The target is histidinol-phosphatase.

Target sequence: MRLALFDLDNTLLGGDSDHAWGDYLCERGFLDPIAYKTRNDEFYQDYLAGKLDNAAYLNFCLEILGRTEMAVLDAWHSDYMRDCIEPIVLPQALELLKKHRDAGDKLVIITATNRFVTAPIAARLGVETLIATECEMVDGRYSGRSTDIPCFREGKVTRLNRWLEETGYSLDDSYFYSDSMNDLPLLEQVANPVAVDPDPNLRAEAEKRGWPVISLRG

Starting nanobody, numbered sequentially along the chain: EVQLVESGGGLVKPGGSLRLSCAASGFTFSIYYMAWFRQAPGKEREFVSAINLERFPIYADSVKGRFTISRDNAKNSLYLQMNSLRAEDTAVYYCARVDALEYTWLSSELEYWGQGTLVTVSS

The predicted pose of the binder on its target:
């Protein structure tokens, strides 16, 4: 069975689900919006300067999970799906997923965004297999920290290879769809890399390598 | 002294309605988020609903569509309209103050609670 692998944010969605999650919480006042935005802006400046501490940023994104009842998190996420995610589900992304599904392909979303944010999105898209950054659980609640290898850059390759070993799938004739240069390590591993609405760096790289460049945004 | 006093509980048949009130005093009500929790016999306290400063509500999945939270800042009061009540809604209902600056939405870490009002849904 052939694998069809998909990045989520800015590939199947018309935006970034992790950023939208933070915006939802701040806009609804479920966090102190000034303190939260200040810390988030500091991480973003570190990102632009090429010095982002990825572990610290991930723990910052997850800390609210460790301070919130599961029922509250579920209630927040339900509203977030309706108000923030549904409007950015791309119709052409649904058509692409259907094309691969009808071909008998195994659909996999592989994303740097954590599993709490992304699991209901994957379900909404009809994709059963999700490889995402994992959230640590202690005694039935989130601890507010990540666990396992972050599903980012080379970490996506590591996480995918482990899943391949566990399931027996291979990358023979595989597809991977992504918008971001951050995914170059995984794009180099699949048989059919496809750049989707790519950032300028990935667009240039895809053109240099002869990889298809497509748009799901019209 | 911070005080939260719930009222409006009682016995009601399935499908019936009740309106709970929480009267707040001893703090500036309008700058705090407010929430309802409930505790059924033998179970842990569970989230029901919350409302922020701009009156945006959030509901647990089990009550969404049946319960409506509201607040009246001029009267320092929090309300919970409960419609289409079910046996599973039987519990002591508590109002709680939530300080967003403390960054906690865990019932075990909230400091200020009312004494509770009993809602019994029975044939």
């Amino acid at each position: 069975m052939r694998l069809a692998l998909f990045d989520l944010d800015n590939t199947l969605l018309g935006g970034d689900s992790d950023h939208a999650w933070g915006d939802y919480l701040c806009e609804r006042g479920f966090l102190d919006p000034i303190a939260y935005k200040t810390r988030n802006d500091e991480f973003y400046q570190d990102y632009l300067a090429g010095k982002l501490d990825n572990a610290a940023y991930l723990n910052f994104c997850l800390e609210i999970l460790g301070r919130t009842e599961m029922a509250v998190l579920d209630a927040w996420h339900s509203d977030y799906m309706r108000d923030c995610i549904e409007p950015i589900v791309l119709p052409q992304a649904l058509e692409l997923l259907k094309k691969h599904r009808d071909a008998g392909d195994k659909l996999v979303i592989i994303t740097a965004t954590n599993r709490f944010v992304t699991a209901p999105i994957a379900a909404r898209l009809g994709v059963e297999t999700l490889i995402a950054t994992e959230c640590e659980m202690v005694d039935g609640r989130y601890s507010g920290r990540s666990t396992d290898i972050p599903c980012f850059r080379e970490g996506k390759v590591t996480r995918l290879n482990r899943w391949l070993e566990e399931t027996g799938y291979s990358l023979d004739d595989s597809y991977f769809y992504s918008d971001s240069m951050n995914d170059l390590p995984l794009l180099e591993q699949v048989a059919n890399p496809v750049a989707v609405d790519p950032d300028p760096n990935l667009r240039a790289e895809a053109e240099k390598r002869g990889w298809p460049v497509i748009s799901l945004r019209g | 002294e911070v005080q939260l006093v719930e009222s409006g509980g009682g016995l009601v048949k399935p499908g019936g309605s009740l309106r709970l009130s929480c009267a707040a005093s001893g703090f500036t009500f309008s700058i705090y988020y407010m929430a309802w929790f409930r505790q059924a016999p033998g179970k842990e306290r569970e989230f029901v609903s919350a409302i922020n400063l701009e009156r945006f509500p959030i509901y647990a999945d089990s009550v969404k569509g049946r319960f409506t939270i509201s607040r009246d800042n001029a009267k320092n009061s929090l309300y919970l309209q409960m419609n289409s009540l079910r046996a599973e809604d039987t519990a002591v209902y508590y109002c709680a103050r939530v300080d967003a600056l403390e960054y906690t939405w865990l019932s075990s870490e909230l400091e200020y609670w009312g004494q509770g009002t009993l809602v019994t849904v029975s044939s």

All structures and binding effects here are computed predictions, and experiments might show otherwise.

What happens when the starting nanobody, our template, takes A100N and L106S in CDR3? A100 grazes target G29, while L106 makes a backbone hydrogen bond with target R67 and packs against R67, T68, E69 and R141.

Prediction: Computed binding goes down sharply, so the template stays. No reliable pose emerges. Losing leucine's packing may be responsible, but the two mutations are not separated.

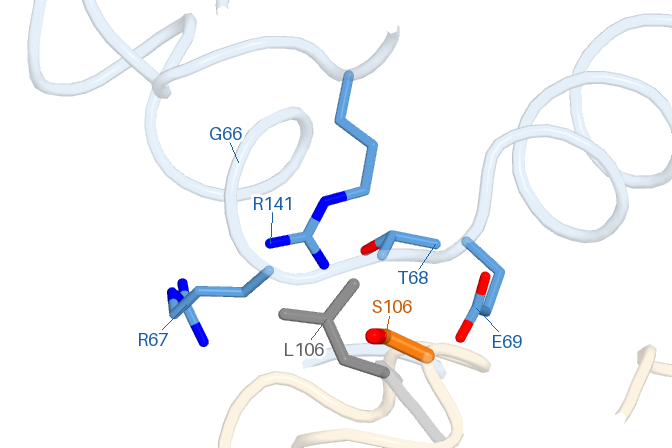
L106S overlaid on the template's pose near target R67, T68, E69 and R141, with the old side chain gray, the new one orange and target residues blue. Throughout, dashed lines are the polar contacts of just the one model drawn; the text goes by what most predictions agree on, which may be fewer bonds.

What does T104F do alone? This CDR3 threonine only brushes target R67.

Prediction: The design scores far below the template. Its placement is uncertain, but an aromatic ring may be too bulky for this part of the loop.

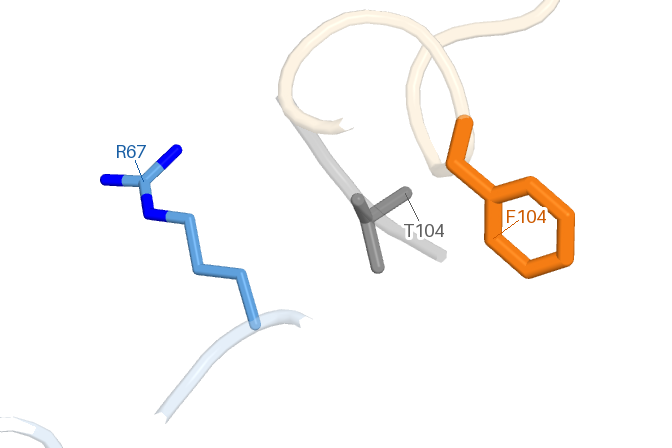
T104F beside target R67.

How about Y33H with T104W? In CDR1, Y33 rests on target G29 and hydrogen-bonds to its backbone; T104 lightly touches target R67.

Prediction: The pair is expected to reduce affinity greatly. There is no dependable structure, though tryptophan could pose the same difficulty as phenylalanine.

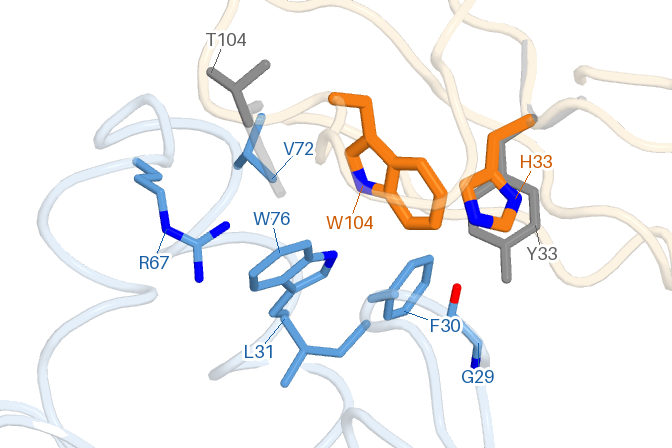
Y33H and T104W on the template's pose, with target G29, F30 and R67.

And if T104A puts a smaller side chain at the edge of target R67?

Prediction: Computed binding goes down, without a trustworthy pose. Bulk cannot be the whole story, so threonine's hydroxyl or branched shape may support the loop.

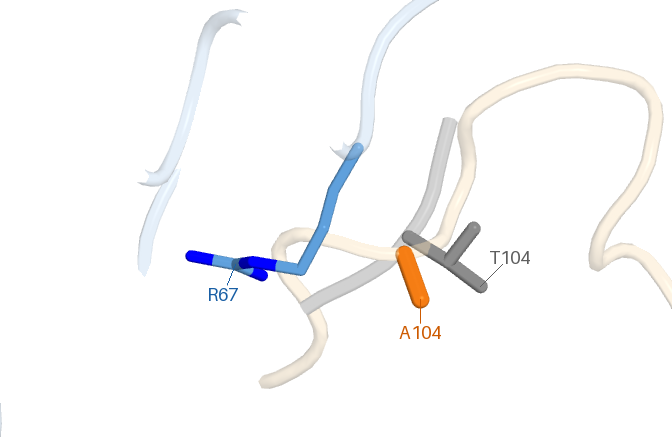
T104A on the template's pose, beside target R67.

What follows from F56Y with L106T? F56, in CDR2, lies against target R28, and L106 covers target R67 to E69 and R141.

Prediction: This design scores far below the template and cannot be placed reliably. Both mutations add a hydroxyl to a nonpolar packing position, and either could be costly.

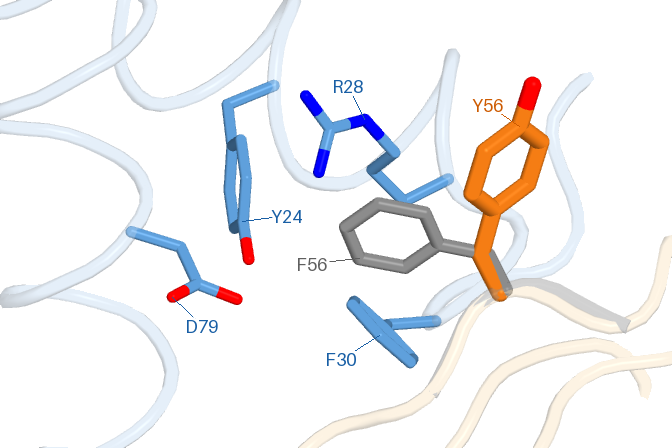
F56Y on the template's pose, near target Y24, R28, F30 and D79.

Do Y59R and T104I matter, given how little these residues touch? Y59, in CDR2, skims target A75, as T104 does target R67.

Prediction: They are expected to reduce affinity, and the new contacts are unresolved. Isoleucine keeps threonine's branching without its hydroxyl, which may matter, but so may the added arginine.

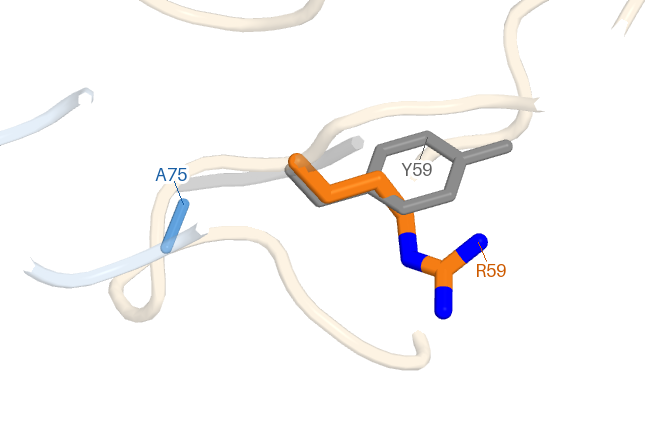
Y59R on the template's pose, beside target A75.

What of two size-preserving mutations, N52D and L106I? N52, in CDR2, hydrogen-bonds to the backbone of target R28, while L106 lies along the target's R67 to E69 stretch.

Prediction: Computed binding goes down steeply, leaving no clear pose. Aspartate cannot donate a hydrogen bond as asparagine does, and isoleucine branches closer to the backbone; either might disturb the fit.

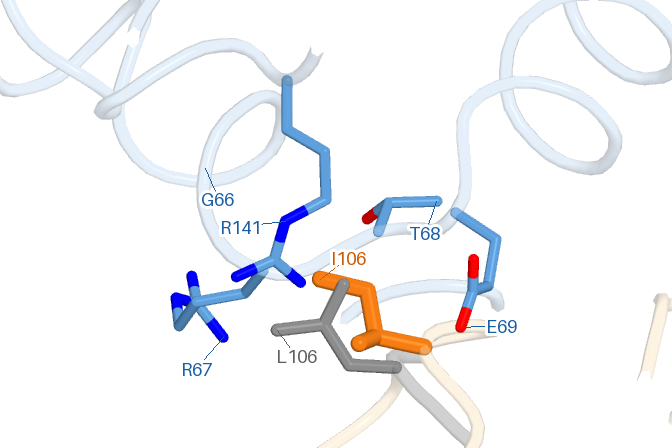
L106I on the template's pose, near target R67, T68, E69 and R141.

How do W105M and S107R fare in CDR3? W105 packs against target F30, T68, V72 and W76, and its backbone pairs with those of R67 and E69. S107 hydrogen-bonds to target E69 through both backbone and side chain.

Prediction: The design scores far below the template, with no settled pose. Methionine probably cannot replace the broad indole surface, though arginine may also crowd the site.

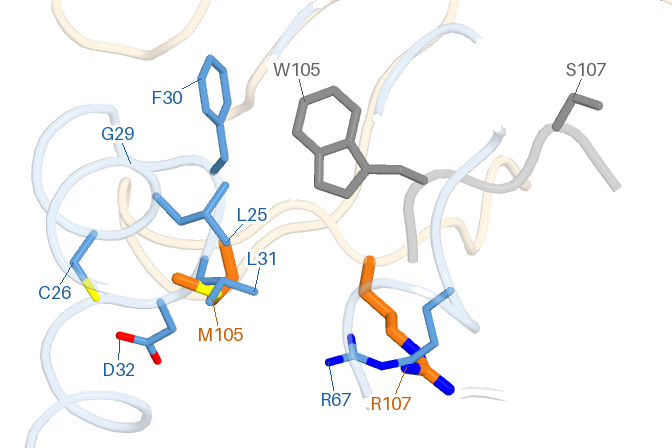
W105M and S107R on the template's pose, with target F30, L31, D32 and R67.

What does L106Y do by itself, where leucine meets target R67, T68, E69 and R141?

Prediction: It is expected to reduce affinity, so the starting nanobody is still the template. The geometry is uncertain, but leucine's shape seems to suit this surface better than a polar ring.

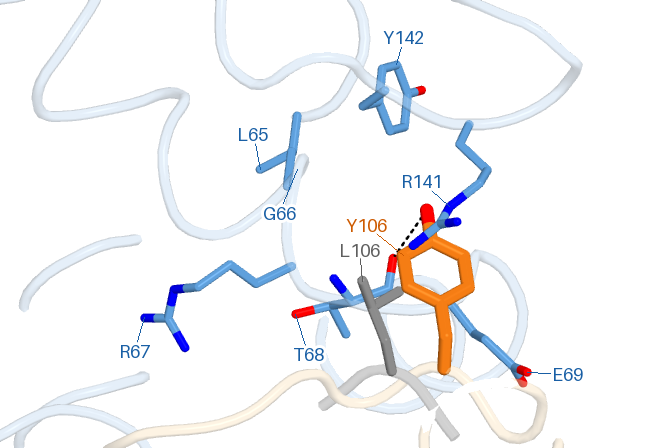
L106Y among target G66, R67, T68, E69, R141 and Y142.

What if E54K reverses a charge in CDR2? E54 has no consistent contact with the target.

Prediction: Computed binding goes up, and this design becomes the template. K54 just reaches target E27, so the gain plausibly comes from replacing a negative charge with a positive one near that acidic residue.

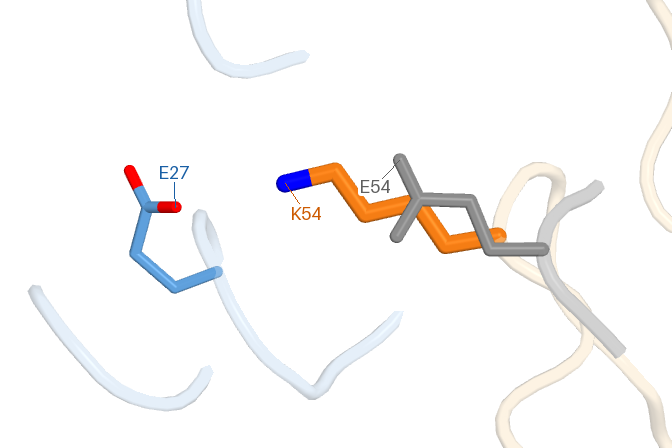
E54K beside target E27.

Where do N52S and L101K lead? In this template, N52 hydrogen-bonds to the backbones of target R28 and G29 and leans on F30. L101, in CDR3, grazes target D32.

Prediction: The design scores above the template, and both mutations carry forward. S52 keeps the bond to target R28 and packs against G29 and F30, while K101 makes no steady contact here. Binder K54 gains a bond to target E27's backbone and packing on R28 and G29. The smaller serine may let CDR2 settle closer, although its effect is not isolated.

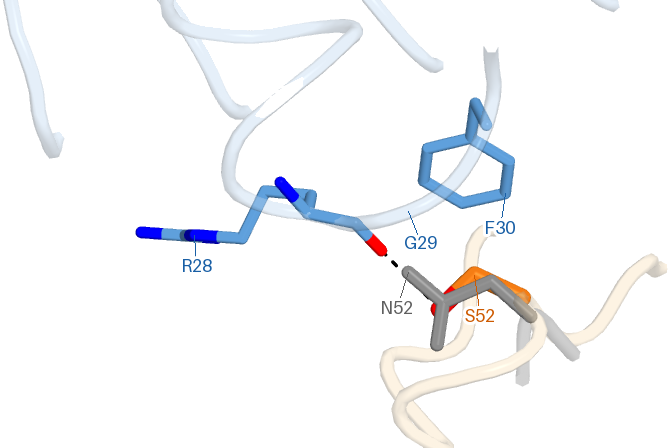
N52S with target R28, G29 and F30.

What about Y59V with L106R? Y59 hardly meets target A75, and L106 still has its backbone bond to target R67 and its packing on R67 to E69 and R141.

Prediction: Predicted binding is reduced, and neither mutation is kept. V59 remains peripheral. R106 bonds to the backbones of target G66 and Y142 but brings its positive charge near R141, a likely repulsion. Binder Y33, K54 and Y103 also lose contacts with target F30, R28 and R67, respectively.

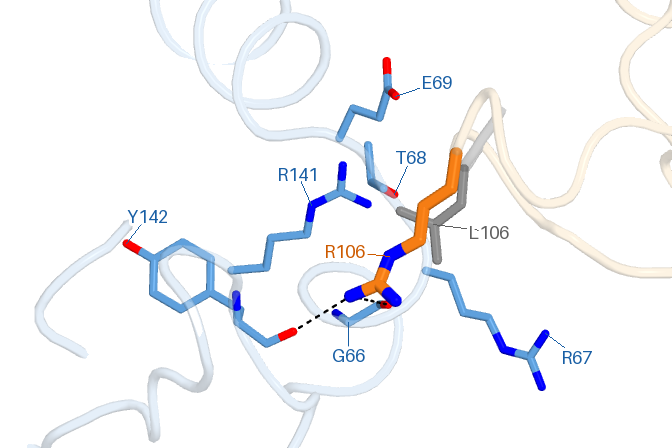
L106R among target G66, R67, E69, R141 and Y142.

How does CDR3 respond to E102A and S107K? E102's backbone bonds to target R67, and S107 holds target E69 by backbone and hydroxyl.

Prediction: Computed binding goes down sharply, so the template stands. Both backbone bonds survive, K107 packs on target E69 without a salt bridge, and binder K54 loses its packing on target R28. These modest shifts do not readily explain so large a drop.

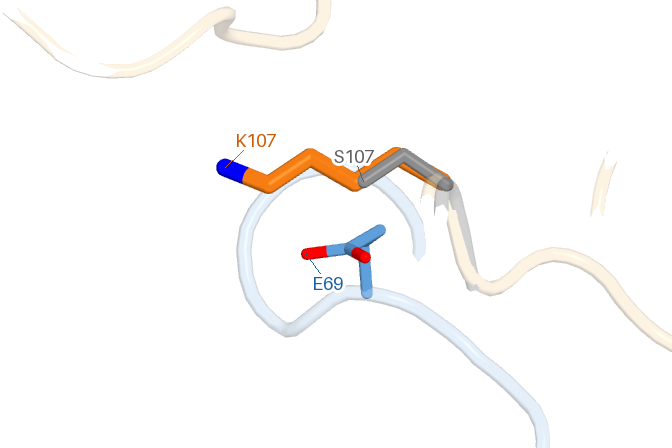
S107K beside target E69.

What comes of Y33N with S107A? Y33 now bonds to the backbones of target G29 and L31 and packs on G29 and F30; S107 still bonds to target E69.

Prediction: Predicted binding is greatly improved, making this the template. N33 bonds to the backbones of target G29 and F30, and A107 keeps only the backbone bond to target E69. Binder A100 gains packing on target L31 and D32 and a backbone bond with D32. Smaller side chains may allow closer seating, though neither mutation can be credited alone.

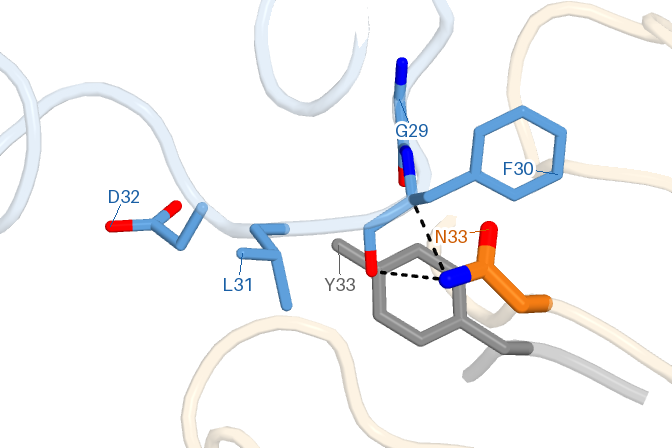
Y33N with target G29, F30, L31 and D32.

And F56S with A107V? F56 rests against target R28, and A107's backbone bonds to target E69.

Prediction: This design scores far below the template and is set aside. No convincing pose is found; lost aromatic packing or crowding by valine could each contribute.

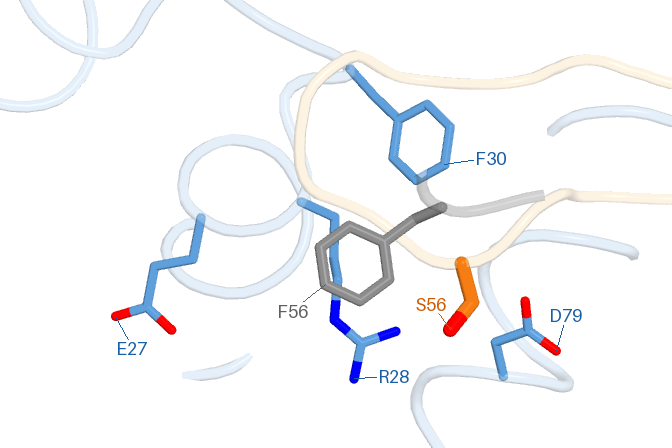
F56S on the template's pose, near target E27, R28, F30 and D79.

The best design overall carries Y33N, N52S, E54K, L101K and S107A. It scores far above the start, with a confidently modelled interface.

Final sequence: EVQLVESGGGLVKPGGSLRLSCAASGFTFSIYNMAWFRQAPGKEREFVSAISLKRFPIYADSVKGRFTISRDNAKNSLYLQMNSLRAEDTAVYYCARVDAKEYTWLASELEYWGQGTLVTVSS

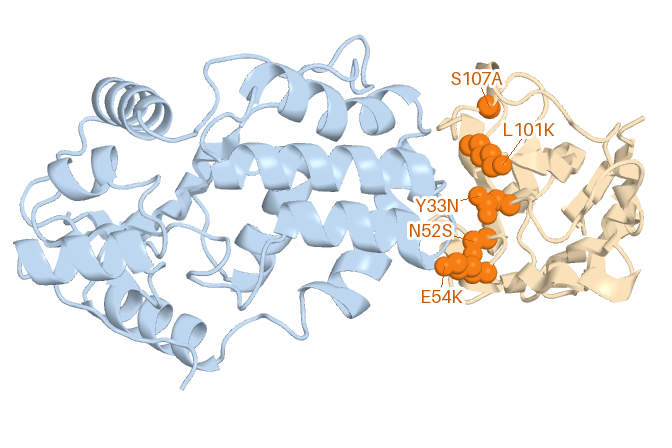
The final complex, with the target pale blue, the binder pale orange and side chains that differ from the start as orange spheres.

So what does this target want from a binder? The predictions favor a CDR3 that pairs its backbone with target R67 and E69, with a large aromatic, W105, against target F30, V72 and W76, flanked by threonine at 104 and leucine at 106. Binder F47, F56 and I58 add nonpolar packing, while K64 and E109 form salt bridges with target D79 and R67, respectively.

Along target E27 to F30, they favor lysine at binder position 54 and compact hydrogen-bonding residues, N33 and S52. Those two, like the small A107, are supported only by paired mutations.

The predictions argue against replacing binder T104 or L106, since every design that does so scores lower. More tentatively, they disfavor replacing binder F56 or W105, putting anything larger than serine at 107, or placing a positive charge beside target R141.